# Side-chain replacements in a nanobody directed at ParE

The target is the bacterial plasmid stabilization protein ParE: MTAYGLSLAAEDDLRGIWRYTYDTWGAEQADKYFDQIEACCDAVGAGRARYKSFSALPDGVQIHRCERHYIVWLVGERPIIIAILHERMDFVQRLKDRF

The starting nanobody, numbered sequentially like the target, is: QVQLVESGGGLVQAGGSLRLSCAASGRTILFNAMGWFRQAQGKEREFVATIRLSDGSTYYTNSVKGRFTISRDDATNTVYLQMNSLKPEDTAIYYCAALVGTDDLDPTNIKNFAYWGQGTQVTVSS

Computed backbone of the complex, before any changes:
């Protein structure tokens, strides 16, 4: 059991990120980028990630920028990552149905 | 990193059976489908059987339907291919492969599979 959880939607986000990176830049880049995302997820689980909160989102939701993506999680003793969204997305709109 | 390791190949008489195994390790959370492709000498690698990990749906090429069965063991990240009623035409190198991505990717299309094993030889004698 890792120091953090992943919602089903966040797992799908990871699969989509890997696939997009693979189709665009190949397997080596996809694996390297995924290493970076995993390190950020580990930091979230350990309480070491710098974070922001937004008034447009429910209490208990925090966000950390990891490379070209935002990692979004529910705060708690074991954080639950609910989304990993590209920096150019409207994440307020994209998060409305993940709570 | 991802590894796919095949086992269970060999020489068998026509009408016989073999069971192939493919053990996956590494970032298997990324996998959406796994399965088997084969390449006979002088031919292109072709789809044999795959299983969608999200819902357990199975897919077979027409020539193996009713003779081959794909299955998975969720606990060990392993897929199996039970090959019954083997024919000389089934002789090939069998490759395990994994599809990374989302449910919109066709699990029978070889171009969608990102990770591949080294292959295991299956030879069916007359």
């Amino acid at each position: 059991m890792t120091a953090y959880g992943l919602s089903l939607a966040a797992e799908d986000d990871l699969r989509g990120i890997w696939r997009y990176t693979y189709d665009t830049w190949g397997a080596e880049q996809a694996d390297k980028y995924f290493d970076q995302i995993e390190a950020c997820c580990d930091a979230v689980g350990a309480g070491r990630a710098r974070y922001k909160s937004f008034s447009a989102l429910p209490d208990g939701v925090q966000i950390h920028r990891c490379e070209r993506h935002y990692i979004v999680w529910l705060v708690g003793e074991r954080p639950i990552i609910i989304a990993i969204l590209h920096e150019r997305m409207d994440f307020v709109q994209r998060l409305k149905d993940r709570f | 990193q991802v590894q796919l390791v095949e086992s269970g190949g060999g020489l068998v008489q026509a009408g016989g059976s073999l069971r192939l195994s493919c053990a996956a390790s590494g970032r298997t959370i990324l996998f959406n489908a796994m399965g088997w492709f084969r390449q006979a000498q002088g031919k292109e690698r072709e789809f044999v059987a795959t299983i969608r990990l999200s819902d357990g749906s199975t897919y077979y090429t027409n020539s193996v339907k009713g003779r081959f069965t794909i299955s998975r063991d969720d606990a060990t990240n392993t897929v199996y291919l039970q090959m019954n009623s083997l024919k000389p035409e089934d002789t090939a190198i069998y490759y395990c492969a994994a599809l990374v991505g989302t449910d919109d990717l066709d699990p029978t299309n070889i171009k969608n599979f990102a990770y591949w094993g080294q292959g295991t030889q299956v030879t069916v004698s007359s």

All structures and effects on binding described here are computed predictions, not measurements.

## CDR1 and CDR3 at the ParE helices

The first variant carries glutamine in place of Gly101, in the nanobody's CDR3, and is expected to be a weaker binder than the starting design. The glycine only grazes the target's Arg15 and Arg19, and with glutamine the complex cannot be modelled with confidence. The loop may need glycine's small size or backbone freedom. The starting design remains the template, the best design so far, from which each variant is made.

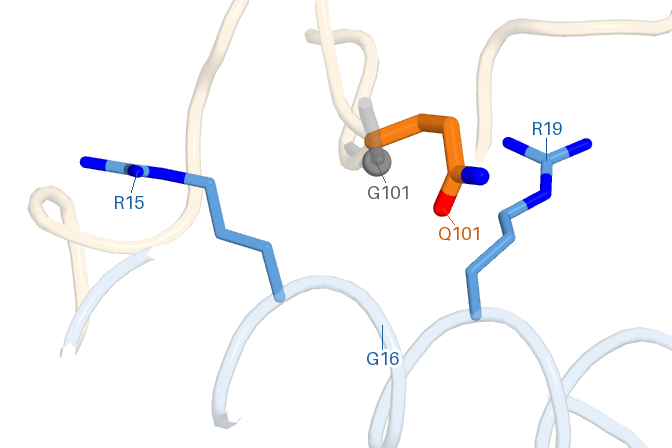
Glutamine (orange) in place of Gly101 (gray), with the target's Arg15, Gly16 and Arg19 (blue). The close-ups each come from a single predicted structure, whose polar contacts are dashed; the text follows the consensus of the predictions, so the two can differ.

With glycine in place of Arg27 in CDR1 and arginine in place of Ala114 in CDR3, the modelled interaction gets much weaker. In the template, Arg27 forms salt bridges with the target's Asp31, Asp35 and Glu38, hydrogen-bonds to the Asp31 backbone and lies against Phe34. Ala114 rests on the target's Trp18 and Tyr22. The variant has no reliable placement, and this pairing cannot separate the effects of its two replacements.

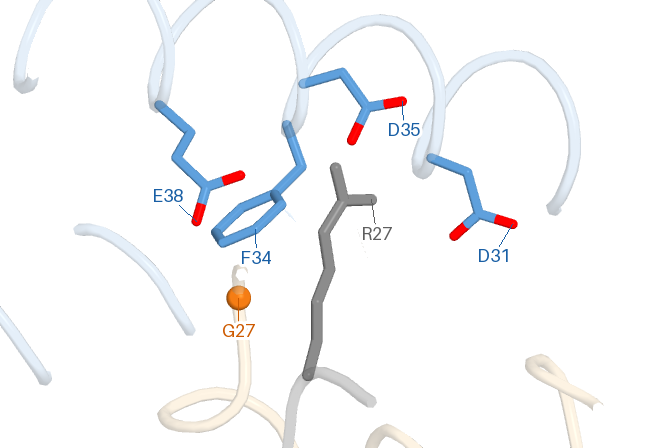
Glycine in place of Arg27, with the target's Asp31, Phe34, Asp35 and Glu38.

Tyrosine in place of Ile29, in CDR1, gives what is expected to be a stronger binder. Isoleucine lies against the target's Glu11, whereas tyrosine meets Leu14 and Glu38 and hydrogen-bonds to the latter. The backbone hydrogen bond to the target's Arg15 survives, and the binder's Arg27 now also presses against Glu38. A ring tipped with a hydroxyl plausibly suits a site where a nonpolar residue adjoins a carboxylate. This variant becomes the template.

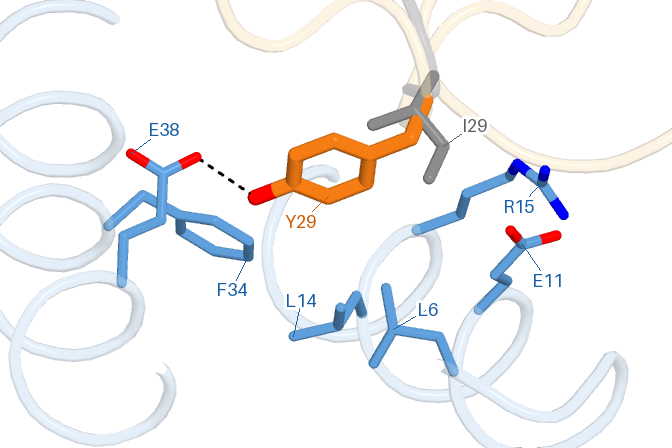
Tyrosine in place of Ile29, with the target's Leu6, Glu11, Leu14, Arg15, Phe34 and Glu38.

When arginine stands in place of Tyr29, the modelled interaction gets weaker. Arginine forms a salt bridge with the target's Glu38 but gives up the packing against Leu14 and Glu38. The binder's Arg27 also loses its own packing on Glu38 and its hydrogen bond to the target's Asp31 backbone. A second positive charge may add little beside a carboxylate that Arg27 already engages. Tyrosine stays.

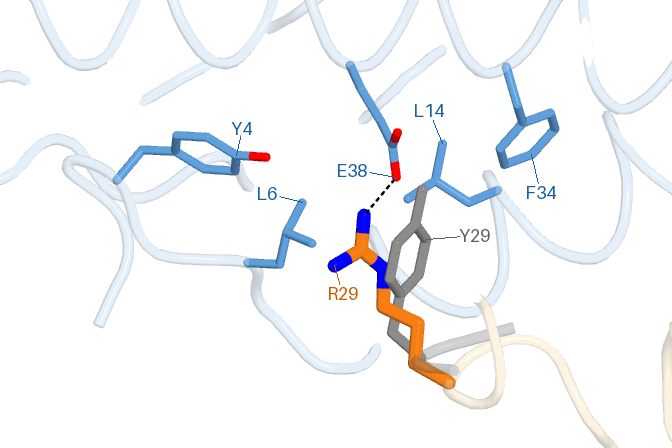
Arginine in place of Tyr29, with the target's Tyr4, Leu6, Leu14, Phe34 and Glu38.

## The surface around Trp18 and Arg19

A variant with valine in place of Ala114 is expected to be a stronger binder. Both side chains sit against the target's Trp18 and Tyr22, so the partners are unchanged. Valine's two additional carbons probably fill the space beside these aromatic rings more completely. The replacement is carried forward.

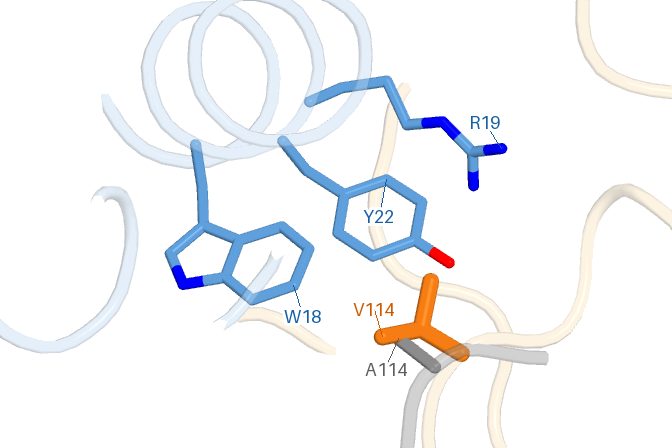
Valine in place of Ala114, with the target's Trp18, Arg19 and Tyr22.

Leucine in place of Phe31 in CDR1 is combined with serine in place of Asn112 in CDR3, and the modelled interaction gets stronger. Position 31 still only brushes the target's Arg15, and position 112 keeps its backbone hydrogen bond to Arg19. The differences lie elsewhere: the binder's Gln1 and Lys111 gain backbone hydrogen bonds to the target's Asp31 and Arg19, respectively. Its Tyr29 reaches the target's Phe34, while its Tyr115 loses a hydrogen bond to Asp31. The loops may have settled differently, though neither replacement can be credited alone. Both enter the template.

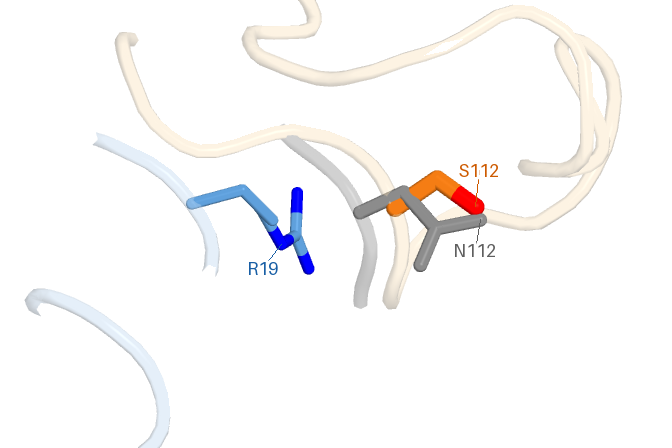
Serine in place of Asn112, with the target's Arg19.

Asparagine in place of Thr102, in CDR3, leaves the modelled interaction about the same. Threonine skims the target's Asp12 and Gly16, and asparagine only Asp12, as might be expected of a peripheral position. The binder's Tyr29 loses its packing against the target's Phe34 and Glu38 without evident cost. The template keeps threonine.

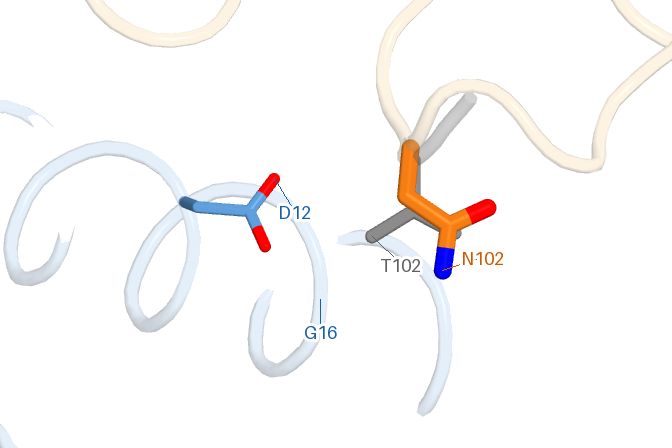
Asparagine in place of Thr102, with the target's Asp12 and Gly16.

## Loop positions near Leu14 and Arg15

With leucine in place of Tyr29 and glutamine in place of Leu105 in CDR3, the variant is expected to bind about as well as the template. Glutamine lies along the target's Arg19, as Leu105 does. Leucine at position 29 retains only the backbone bond to the target's Arg15, and the binder's Arg27 loses its Asp31 backbone bond and its packing on Glu38. The contacts do not explain why these losses are tolerated, and one replacement might offset the other. Neither is adopted.

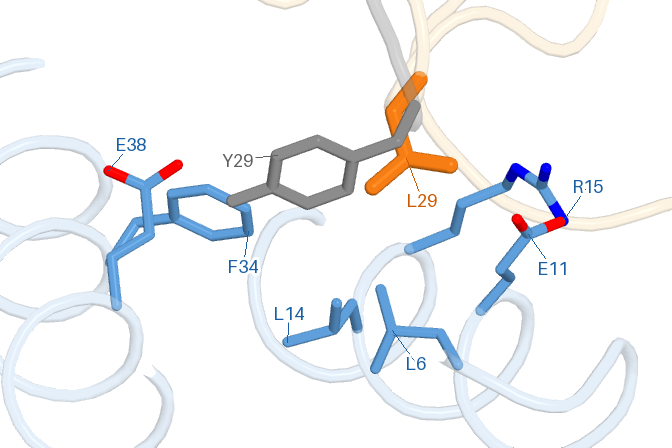
Leucine in place of Tyr29, with the target's Leu6, Glu11, Leu14, Arg15, Phe34 and Glu38.

Tyrosine in place of Asn32 in CDR1, together with threonine in place of Gly101, is expected to make a weaker binder. Both positions remain in only marginal contact with the target's Arg15. The binder's Val100 and Thr102 gain packing against that arginine, and Thr102 also against Gly16, but Leu105 and Lys111 lose their contacts with the target's Arg19. CDR3 appears to shift from one arginine toward the other, and the pair is set aside.

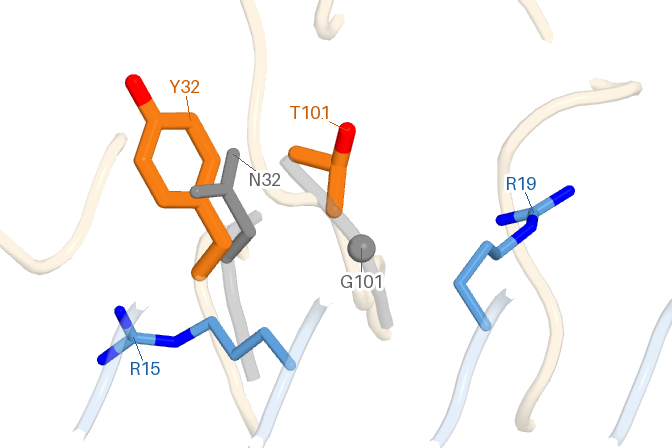
Threonine in place of Gly101 and tyrosine in place of Asn32, with the target's Arg15 and Arg19.

For threonine in place of Gly101 alone, the modelled interaction also gets weaker. The binder's Leu30 and Val100 gain contact with the target's Arg15, while Lys111 again loses its backbone bond to Arg19. This replacement is therefore unfavorable even without the tyrosine at position 32. Along with the glutamine result, it suggests that the loop accommodates a side chain poorly here, and glycine is retained.

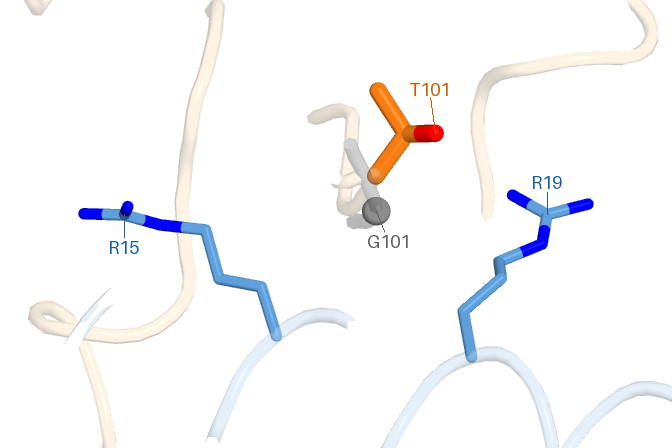
Threonine in place of Gly101, with the target's Arg15 and Arg19.

## Nonpolar contacts with Trp18 and Phe34

A weaker binder is expected with isoleucine in place of Leu30, in CDR1. Leucine fits against the target's Leu14, Trp18 and Phe34, whereas isoleucine reaches only the two aromatic residues. The binder's Tyr115 regains its hydrogen bond to the target's Asp31, but Arg27 loses its bond to that residue's backbone and Tyr29 its contact with Phe34. Since the two side chains are isomers, shape is the likely cause: isoleucine branches closer to the backbone. Leucine stays.

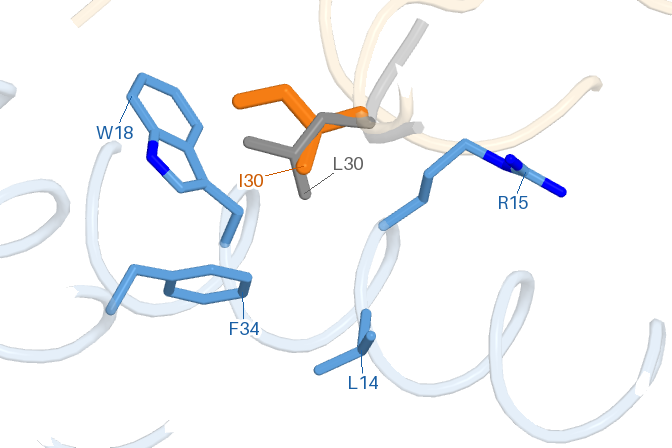
Isoleucine in place of Leu30, with the target's Leu14, Arg15, Trp18 and Phe34.

The modelled interaction gets weaker with alanine in place of Val114, a return to the starting residue. Alanine still touches the target's Trp18 and Tyr22. The binder's Tyr115 recovers its bond to the target's Asp31, and Tyr29 loses contact with Phe34. Valine is thus preferred in two different templates, which supports the inference that it fills this aromatic site better, and it is kept.

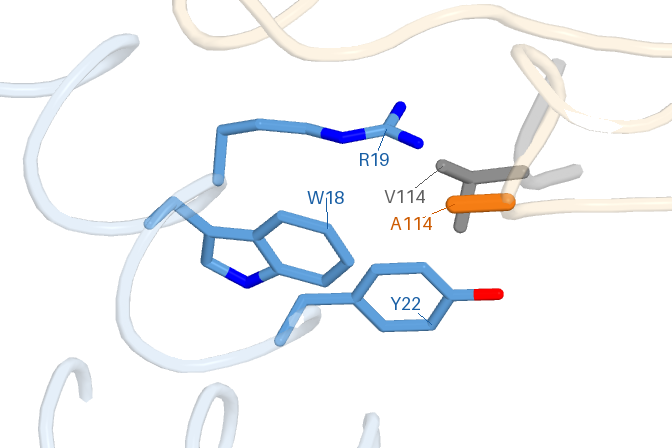
Alanine in place of Val114, with the target's Trp18, Arg19 and Tyr22.

## Charged residues at the interface

Glutamate in place of Ser112 leaves the modelled interaction essentially unchanged. It preserves the backbone hydrogen bond to the target's Arg19 and adds a salt bridge, while the binder's Lys111 loses its bond to Arg19 and Tyr29 its packing on Phe34. Gain and losses may cancel, or the ion pair may barely repay the cost of removing water from its charges. Serine remains in the template.

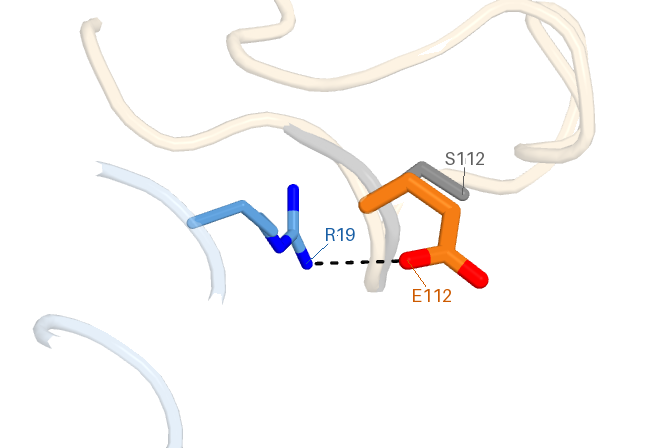
Glutamate in place of Ser112, with the target's Arg19.

With glycine in place of Arg27 as the only replacement, the variant is expected to be a much weaker binder. The salt bridges to the target's Asp31, Asp35 and Glu38 vanish, along with the hydrogen bond and the packing, leaving the position without any persistent contact. The binder's Tyr29 also stops packing against Glu38, and a new contact between Leu30 and the target's Arg15 does not compensate. Arginine, which appears to anchor CDR1 on this acidic patch, is retained.

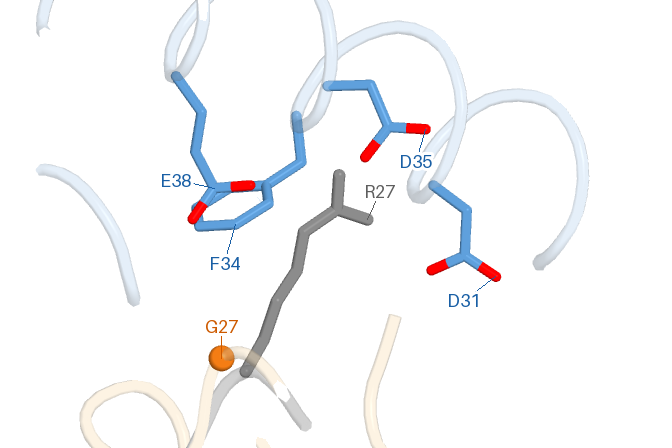
Glycine in place of Arg27, with the target's Asp31, Phe34, Asp35 and Glu38.

## Side-chain shape in the two loops

Threonine in place of Gly101 is next paired with proline in place of Ile110, also in CDR3, and the modelled interaction gets far weaker. Neither residue at position 110 holds a contact with the target. As with threonine alone, the binder's Leu30 and Val100 engage the target's Arg15, Leu30 now through a backbone hydrogen bond, and Lys111 releases Arg19. The greater loss suggests an additional cost from proline, perhaps through its constraint on the backbone, though the contacts do not show this. Both replacements are dropped.

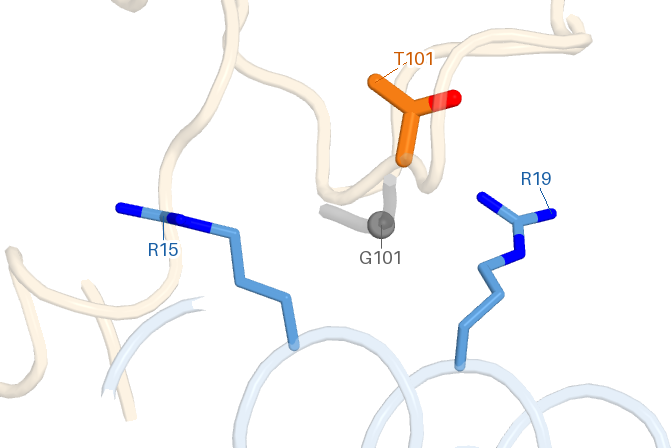
Threonine in place of Gly101, with the target's Arg15 and Arg19.

A variant with tryptophan in place of Tyr29 and valine in place of Leu105 is expected to be a much weaker binder. Tryptophan covers the target's Glu11, Leu14 and Phe34 and keeps the backbone bond to Arg15, but neither packs against Glu38 nor hydrogen-bonds to it. The binder's Arg27 loses its packing there too. The shorter valine hardly reaches the target's Arg19. Either replacement could contribute, and the template is unchanged.

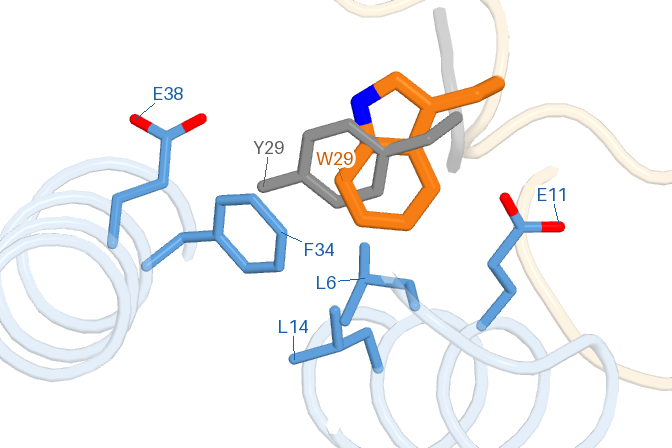
Tryptophan in place of Tyr29, with the target's Leu6, Glu11, Leu14, Phe34 and Glu38.

With tryptophan in place of Tyr29 alone, the modelled interaction again gets much weaker, so the valine is not needed for a large loss. The indole meets the target's Leu14 and Phe34, but the same contacts with Glu38 disappear. Their absence is unlikely to be the whole explanation, because the variant with leucine here and glutamine at position 105 lacks them without penalty. The bulkier ring may also fit poorly, and tyrosine stays.

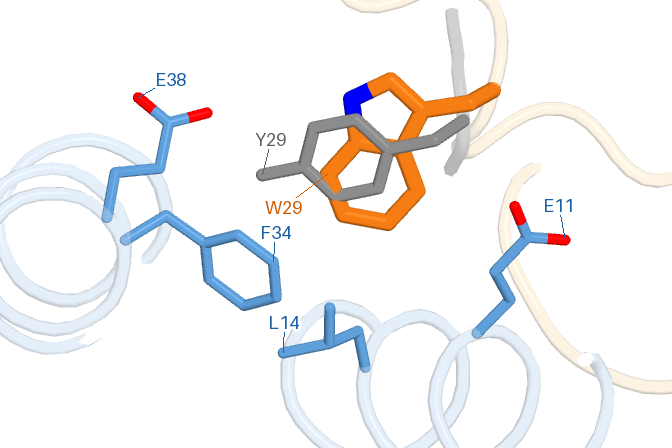
Tryptophan in place of Tyr29, with the target's Glu11, Leu14, Phe34 and Glu38.

Tyrosine in place of Arg27 is expected to give a far weaker binder. The ring still packs against the target's Phe34 and Glu38, but the salt bridges and the Asp31 backbone bond are gone. The binder's Gln1 also loses its bond to Asp31, and Tyr29 trades packing on Glu38 for the target's Leu6 and Glu11. Because glycine and tyrosine both fare so poorly, arginine's charge and hydrogen bonding probably matter more than its bulk. It remains in the template.

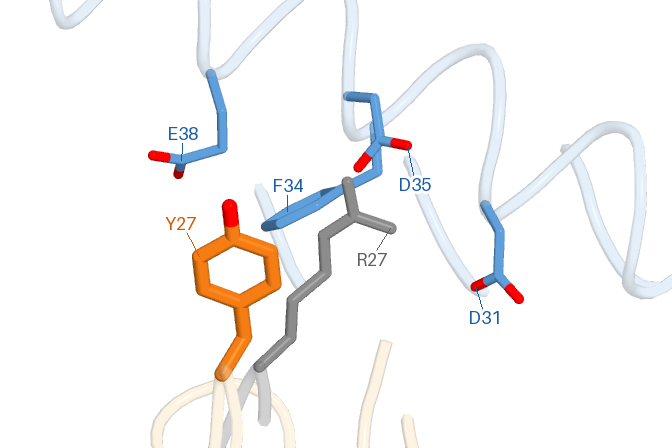
Tyrosine in place of Arg27, with the target's Asp31, Phe34, Asp35 and Glu38.

For tyrosine in place of Asn32 combined with serine in place of Leu105, the modelled interaction gets weaker. Tyrosine, like asparagine, scarcely contacts the target's Arg15, and serine loses leucine's packing along Arg19. The binder's Lys111 also parts from Arg19, while Val100 gains contact with Arg15. Serine may be too short for this position, but neither replacement is tested alone, and neither is kept.

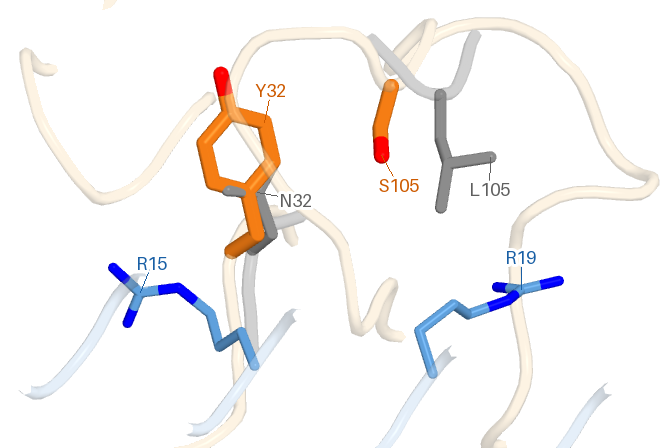
Tyrosine in place of Asn32 and serine in place of Leu105, with the target's Arg15 and Arg19.

## The resulting complex and the preferences of ParE

The best design has tyrosine in place of Ile29, leucine in place of Phe31, serine in place of Asn112 and valine in place of Ala114. It is expected to be a much stronger binder than the starting nanobody, although its interface is predicted with only moderate confidence.

Its sequence is: QVQLVESGGGLVQAGGSLRLSCAASGRTYLLNAMGWFRQAQGKEREFVATIRLSDGSTYYTNSVKGRFTISRDDATNTVYLQMNSLKPEDTAIYYCAALVGTDDLDPTNIKSFVYWGQGTQVTVSS

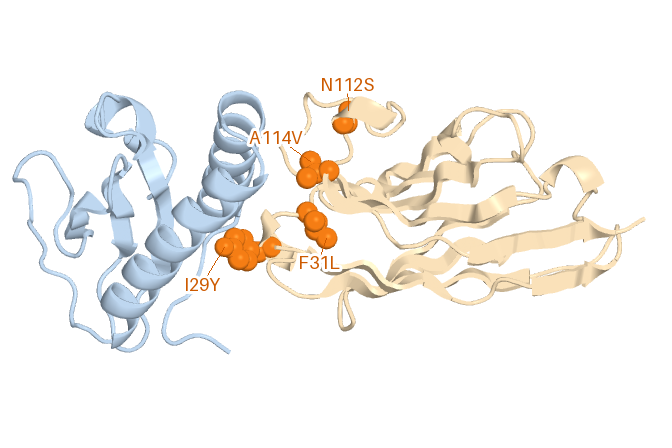
The whole final complex, with ParE in pale blue, the nanobody in pale orange and the side chains that differ from the start as orange spheres.

The predictions favor a binder that combines charge pairing with closely fitted packing on the ParE helices. In CDR1, they call for arginine at position 27, facing the target's Asp31, Asp35 and Glu38. Tyrosine at position 29 spans the target's Leu14, Phe34 and Glu38, and leucine at position 30 fits among Leu14, Trp18 and Phe34.

In CDR3, they favor valine over alanine at position 114, against the target's Trp18 and Tyr22. The binder's Val100 and Tyr115 also cover Trp18, although neither is varied. The target's Arg19 is held by backbone hydrogen bonds from binder positions 100, 111 and 112, and appears to suit a side chain long enough to lie along it at position 105. Leu31 and Ser112 in the binder are supported only as a pair.

The predictions argue against removing the charge at position 27, placing arginine or tryptophan at 29, using isoleucine at 30, or giving up the glycine at 101. Proline at 110 is suspect, though seen only in combination. An added salt bridge brings no predicted gain at either 29 or 112, so the modelled interface is better served by preserving its existing charge pairs and matching side-chain shape to the nonpolar surface beside them.